Substitutions in a minibinder against a bacterial KilA-N domain-containing protein

The starting design is a 94-residue minibinder modelled against a bacterial KilA-N domain-containing protein.

Target: MSNLTILNTAIRTSENLFCLNDLHRIGGKERRHEPNLFTRLDQTKELIAEIQQDSTILAVKTIRGTQGGTYACEELALAYAMWISPKFHLVVLRAFIAMHKGEAQKTPQIEPLVTEQEFHHILKNSDAVGLGWLWFEAFNMVEFIGHITPALEAIGSSFAPRAHSMKFEYGRHIHKLGKLIYTLTKDADFGHNTAPKRTLESEFNPPKPKTKAVALRRAF

Starting design: GDDFDDFDFDLRDRRDRRRFLAAIFEVILEHYDEDDLEIFRAQLAAAERQLEDGDDDFRAFARAMARAIDHISDPEIRRFAQRELRIWMRFFGR

The two are predicted to dock like this:
């Protein structure tokens, strides 16, 4: 049973599918947005086919009777909300996020009986600088792989999938470790070549934008 | 996070489509992982610096979004973001 609630209204569910007719009602109940019109769209049929290609999950079904209506998986429900309007899509998106976070937060977590072991080491300035350079070199190698990946894809190179995987996996690791490296190195004296320090500062202590709306506009 | 309730978008406008899609992913990432949000913002800022003034390179933006999604650490959230990009591209990607 799903606890999807939108505007204080529980959305009916059946076998992890969500009632589009409830979304229709909440979204304004306009005739042009009836669920059967959505399911007839070519884009919707293509999306259904893609969803069912990947899984044992039924993307959509029709139920008859007192709980009758068109029931769809989460992805189709989000697509339906987007078809109604951008504002309604965000409302439904936030509701799904709240539902997932509630379920994730309610999943029992056994608190660790043992905290993570800590190590205490003294780093000389030269050790910190070395760590900064090691990180910077790895960062640049991953950046280079990312730079050439589109070219490899464009020519159909057999190396393109490997380059993509390396960029993804190494990039994640370098980013996560980079916060620690920044903390360990931010007060170190790099001498004349401060490129690692500047890159670490840029990646892990950037100037904050005034608002997220401003940051989004800059990204465009 | 910032307030997304004030979005008034005309999705026939390519700039509004890009802004809306970026807002969707920022909403997702803000609720799940601040580190992934920082990477996402950096990837989009880098992509924006590569776009020509007055040139609305839709394909380049979509590739930047896909790259940003690839950096999401939690596989469930990454799959969720991939589905959002798929929805958007099908209904507004032309």
């Amino acid at each position: 049973m799903s606890n999807l609630t939108i505007l204080n209204t529980a959305i009916r569910t059946s076998e992890n599918l969500f009632c589009l007719n409830d979304l229709h009602r909440i979204g304004g109940k306009e005739r042009r947005h009836e669920p059967n019109l959505f399911t007839r769209l070519d884009q919707t049929k293509e999306l259904i086919a893609e969803i069912q290609q990947d899984s044992t999950i039924l993307a959509v079904k029709t139920i008859r009777g007192t709980q009758g209506g068109t029931y769809a998986c989460e992805e189709l429900a989000l697509a339906y909300a987007m078809w109604i309007s951008p504002k309604f899509h965000l409302v439904v998106l936030r509701a799904f996020i709240a539902m997932h976070k509630g379920e994730a937060q309610k999943t029992p977590q056994i608190e660790p009986l043992v905290t993570e072991q800590e190590f205490h080491h003294i780093l000389k300035n030269s050790d910190a600088v070395g760590l900064g350079w090691l990180w910077f070199e790895a960062f640049n190698m991953v950046e280079f792989i990312g730079h050439i990946t589109p070219a490899l894809e464009a020519i159909g190179s057999s190396f393109a999938p490997r380059a993509h995987s390396m960029k993804f996996e190494y990039g994640r690791h370098i980013h996560k470790l980079g916060k620690l490296i920044y903390t360990l190195t931010k007060d170190a004296d790099f001498g004349h070549n401060t490129a690692p320090k500047r890159t670490l500062e840029s990646e892990f202590n950037p100037p904050k934008p005034k608002t997220k709306a401003v940051a989004l506009r800059r990204a465009f | 996070g910032d307030d997304f309730d004030d979005f008034d978008f005309d999705l026939r406008d390519r700039r509004d489509r890009r802004r809306f899609l970026a807002a969707i992913f920022e909403v997702i990432l803000e609720h799940y992982d601040e580190d992934d949000l920082e990477i996402f913002r950096a990837q989009l800022a880098a992509a924006e610096r590569q776009l020509e003034d007055g040139d609305d390179d839709f394909r380049a933006f979509a590739r930047a979004m896909a790259r940003a999604i690839d950096h999401i650490s939690d596989p469930e959230i990454r799959r969720f973001a991939q589905r959002e990009l798929r929805i958007w591209m099908r209904f507004f990607g032309r």

The binder sits mainly on helices 1 and 4. From helix 1, Phe20, Ile24 and Ile28 cover a target patch formed by Pro86, His89, Leu90 and Leu93. Helix 4 places Phe80, Ile87 and Phe91 on largely nonpolar surface, while its Arg86 and Arg90 form salt bridges with target glutamates.

All structures and outcomes are computed rather than measured, with each effect obtained by comparing predicted interfaces. Each candidate is built on, and judged against, the best design so far, called the baseline.

1. F7Y+M89R is favored by the calculation and becomes the baseline. In the binder's N-terminal loop, Phe7 rests on target Leu90, whereas the more polar Tyr7 only grazes Lys87. Position 89 in helix 4 makes no lasting contact as either methionine or arginine. The pose shifts and binder Phe9 settles on target Pro86, which may help, but neither substitution can be credited separately.

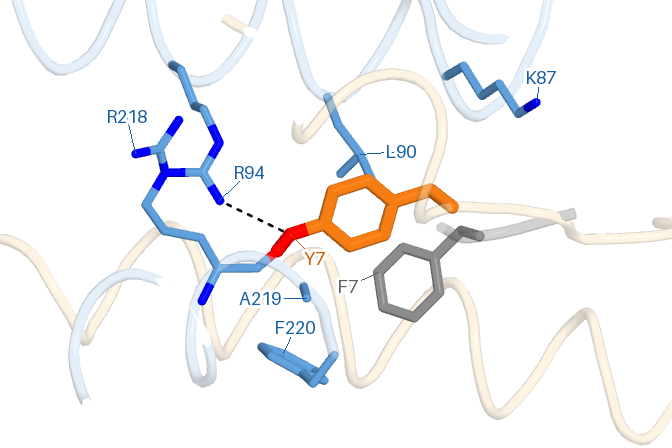
F7Y near target Lys87, Leu90 and Arg94, with the old side chain in gray, the new one in orange and target residues in blue. Here and below, any dashes link polar atoms that lie close in one sampled model; the text goes by what most predictions agree on, which may be fewer bonds.

2. The calculation strongly disfavors L11E+E48A. Binder Leu11, in the same loop, packs against target Pro86, and Glu11 gives up that contact, plausibly because a carboxylate is a poor partner for the nonpolar ring. Position 48 in helix 2 stays off the interface. In the shifted pose, binder Phe80 also leaves target His100, and Arg86 leaves Leu47.

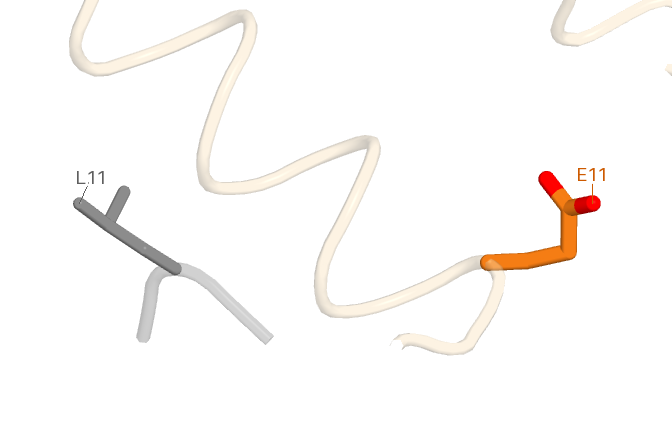
L11E, with no target residue close enough to be drawn.

3. F80L+F91R is heavily disfavored. In the baseline, binder Phe80 lies against target Leu93, Phe96, Ile97 and His100, and Phe91, farther along helix 4, against Phe38, Gln43 and Trp83. The candidate has no reliably predicted pose. A smaller side chain at 80 or a charge in the aromatic surroundings of 91 could each be responsible.

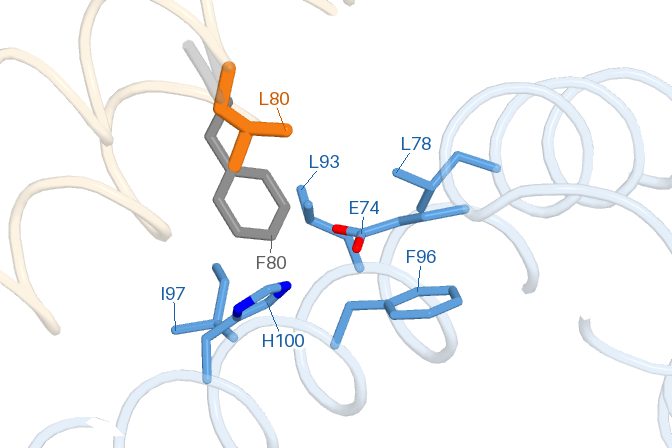
F80L overlaid on the baseline pose, near target Leu93, Phe96, Ile97 and His100.

4. A68V+R86Q is also disfavored by a wide margin. Binder Arg86 in helix 4 lies along target Leu47 and Glu50 and forms a salt bridge with Glu75; the shorter, neutral Gln86 merely brushes Glu50. Binder Trp88 gains target Met82 as the pose moves. The lost charge pair is a likely cost, although the change at 68, a helix 3 position with no stable contact, may contribute.

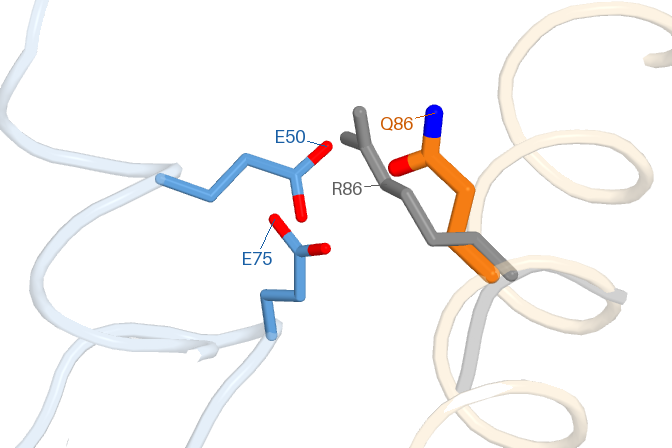
R86Q beside target Glu50 and Glu75.

5. For E26D+I72Q, the calculation is strongly unfavorable. Neither position 26 in helix 1 nor loop position 72 holds a target contact before or after. The binder nevertheless moves, taking Ile28 off target Leu93 and Tyr32 off Ile97 and Lys101. Aspartate's weaker helix preference could matter, but the contacts do not identify a cause.

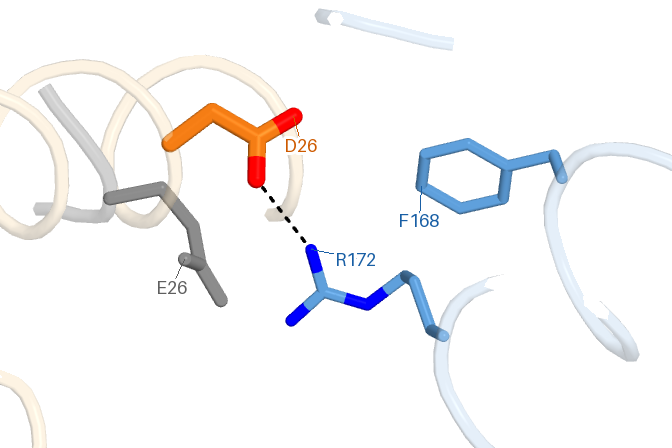
E26D with target Phe168 and Arg172.

6. G1D+I24V is disfavored. The smaller Val24 in helix 1 touches target Leu93 instead of His89, while the binder's first residue remains free of the target. The new pose adds a salt bridge from binder Asp8 to target Lys87 and packs Ile39 on Phe168 and Phe80 on Leu78, but separates Tyr32 from Ile97. Valine may fill this site less well than isoleucine, despite those gains.

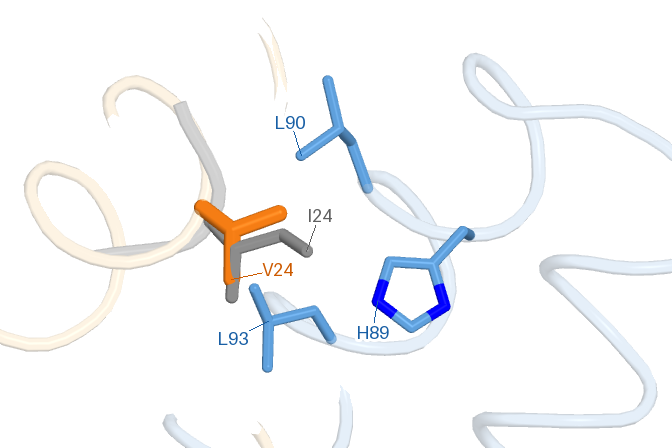
I24V beside target His89, Leu90 and Leu93.

7. The calculation weighs heavily against F4K+L11V. Loop position 4 has no steady contact in either form, and Val11 loses the hold that Leu11 has on target Pro86. Binder Tyr32, Arg86 and Ile87 also part from target Lys101, Leu47 and Leu78, respectively. Together with candidate 2, this suggests that position 11 needs leucine's reach as well as its nonpolar character.

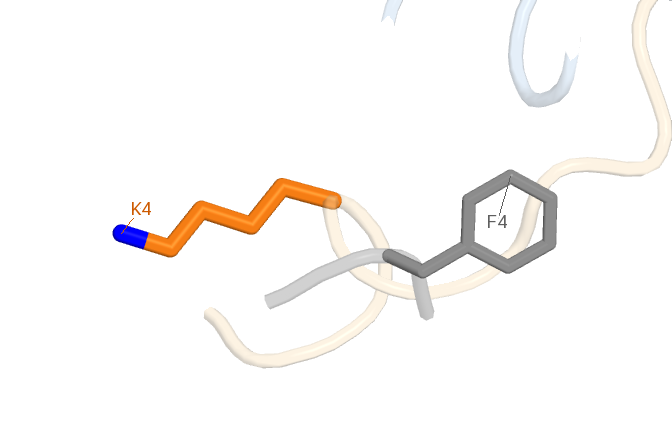
F4K, with no target residue near enough to appear.

8. F4N+S73D leaves the calculated result essentially unchanged, and the baseline stays. Both loop positions remain out of steady contact. Binder Glu84 gains target Leu93, while Tyr32 loses Ile97 and Lys101. These Tyr32 contacts therefore appear dispensable, making them a weak explanation for earlier declines.

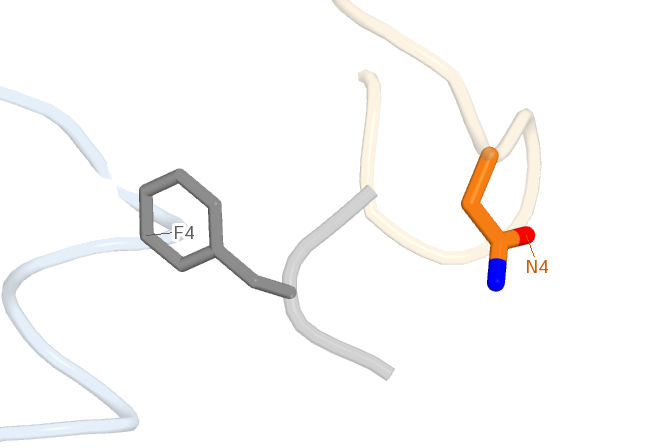
F4N, shown without any nearby target residue.

9. D5V+E84F is sharply disfavored by the calculation. Binder Glu84 in helix 4 hydrogen-bonds to target His89; Phe84 packs against His89 and Leu93 but cannot keep that bond. In the loop, Val5 loses the faint contact of Asp5 with target Lys87. Binder Phe9 and Ala23 gain Leu90 and Ile77 gains His100, but Ile24, Ile28 and Tyr32 lose His89, Leu93 and Ile97, respectively. The ring may crowd helix 1 out of its position.

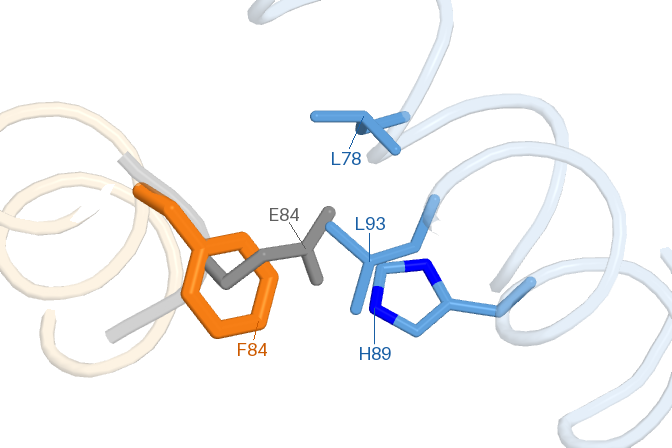
E84F near target Leu78, His89 and Leu93.

10. The calculation disfavors A23W+A68Y. Both large side chains reach the target where alanine does not: Trp23 in helix 1 meets Leu90, and Tyr68 in helix 3 meets Phe168. Binder Trp88 and Phe91 also gain Met82, and Glu38 gains His175. However, binder Phe20 loses Met82 and Leu90, and Val27 loses Leu93, so the added bulk seems to displace better-fitting packing.

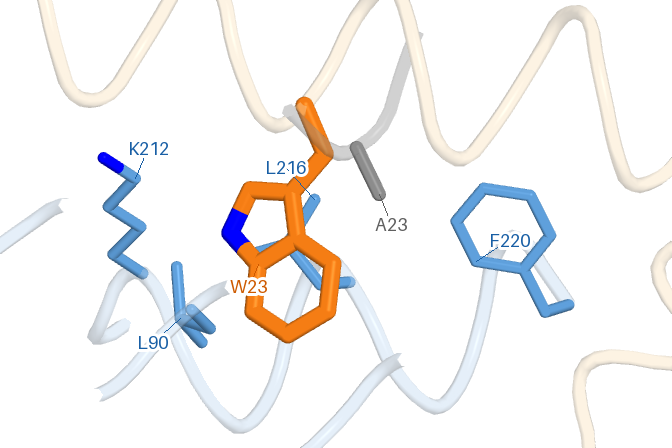
A23W with target Leu90, Lys212, Leu216 and Phe220.

11. With F4H+A22Q, the calculation shows no clear preference, and neither substitution is kept. His4, like Phe4, makes no persistent contact, and Gln22 in helix 1 loses only a glancing touch on target Phe220. Although the pose shifts, both positions appear peripheral.

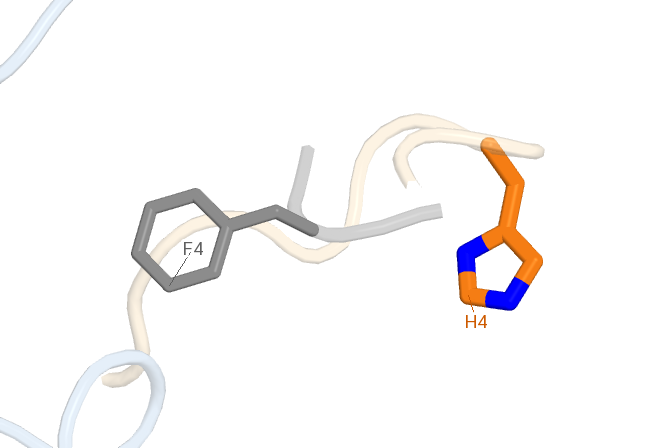
F4H, with no target residue within drawing range.

12. I72M+I87L is favored, and this candidate becomes the baseline. Leu87 in helix 4 keeps the contacts of Ile87 with target Glu75, Leu78, Ala79 and Met82 and adds Leu47. Loop position 72 stays off the interface. Binder Glu84 gains target Leu93 and Phe91 gains Met82, while Ile28 and Phe80 leave Leu93 and Arg86 leaves Leu47. Leucine branches farther from the backbone and may fit this pocket better, although its effect is not separated from that of Met72.

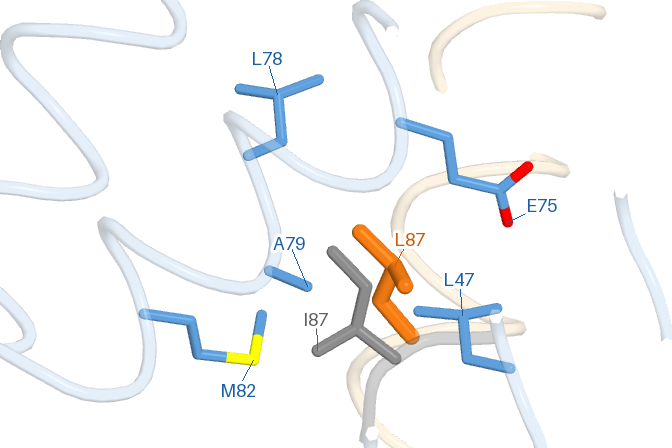
I87L among target Leu47, Glu75, Leu78, Ala79 and Met82.

13. D5A+F91R is strongly disfavored by the calculation. Binder Asp5 has no steady contact in the current baseline, whereas Phe91 packs against target Ala79, Met82 and Trp83. No dependable pose emerges, and placing a charge on this nonpolar patch is the more likely cause.

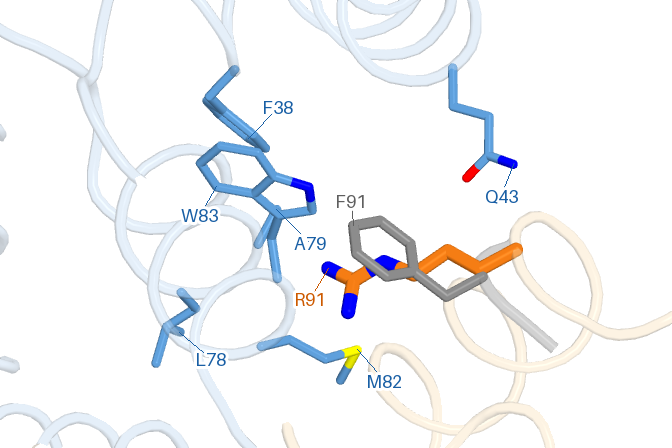
F91R overlaid on the baseline pose, near target Phe38, Leu78, Ala79, Met82 and Trp83.

14. D2V+F91R is likewise disfavored by a large margin. Binder Asp2, in the N-terminal loop, has no lasting contact to lose, yet the model again cannot place the binder with confidence. The same result with a different partner substitution points toward the replacement of Phe91.

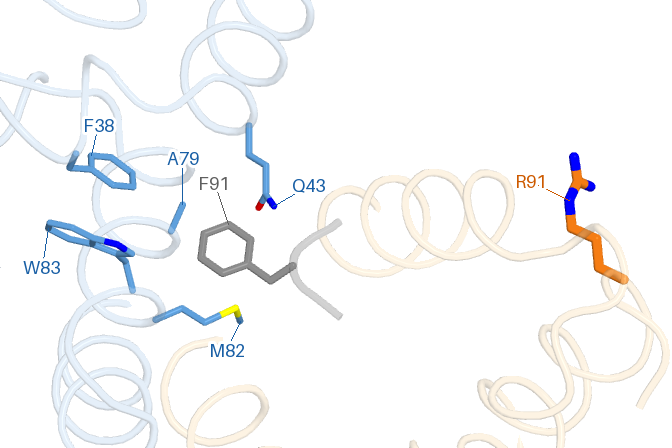
F91R set on the baseline pose, beside target Gln43, Ala79, Met82 and Trp83.

15. The calculation comes out heavily against L11E+F91R. This candidate replaces both Leu11, which rests on target Pro86, and Phe91, which rests on Ala79, Met82 and Trp83, with charged residues. Its pose is unresolved, as for every candidate containing Arg91, so the share due to Glu11 is unknown.

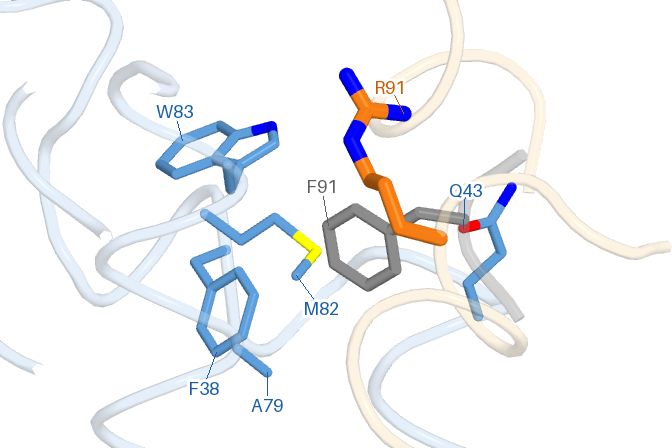
F91R superimposed on the baseline pose, with target Phe38, Ala79, Met82 and Trp83.

The best design is candidate 12, which carries F7Y+M89R+I72M+I87L. The calculation strongly favors it over the starting design and predicts its interface with confidence.

Final design: GDDFDDYDFDLRDRRDRRRFLAAIFEVILEHYDEDDLEIFRAQLAAAERQLEDGDDDFRAFARAMARAIDHMSDPEIRRFAQRELRLWRRFFGR

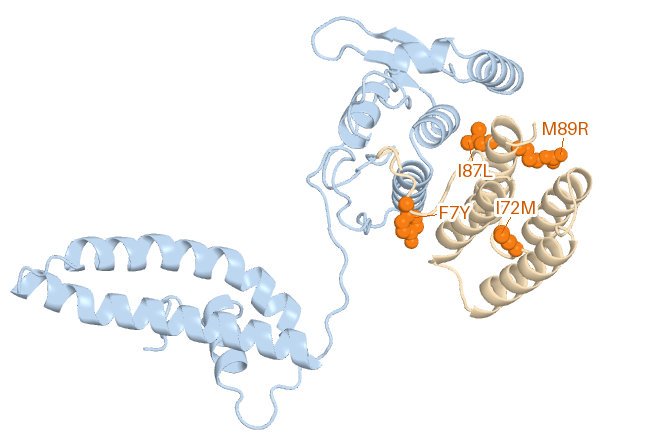
The final complex, with the target in pale blue, the binder in pale orange and side chains that differ from the start as orange spheres.

The predictions favor a binder that covers the target's nonpolar helical surface and pairs with the charges at its edge. Because substitutions come in pairs, preferences at single positions remain inferences. On helix 4, they favor leucine at 87 in the pocket between target Leu47, Leu78 and Met82, an aromatic Phe91 against Met82 and Trp83, and retention of Phe80 against Ile97 and His100. Binder Arg83, Arg86 and Arg90 supply positive charge for target Glu74, Glu75, Glu46 and Glu50, while Glu84 provides a hydrogen-bond partner for His89.

On helix 1, the favored arrangement spreads nonpolar Phe20, Ile24, Val27 and Ile28 across the target from Met82 to Ile97, with Glu30 pairing with target Arg94. Loop residues Phe9 and Leu11 cover target Pro86. The predictions argue against charge at binder positions 11 and 91, shorter side chains at 11 and 24, and a neutral residue at 86. They also discourage large rings at 23 or 84, whose new contacts coincide with lost packing along helix 1.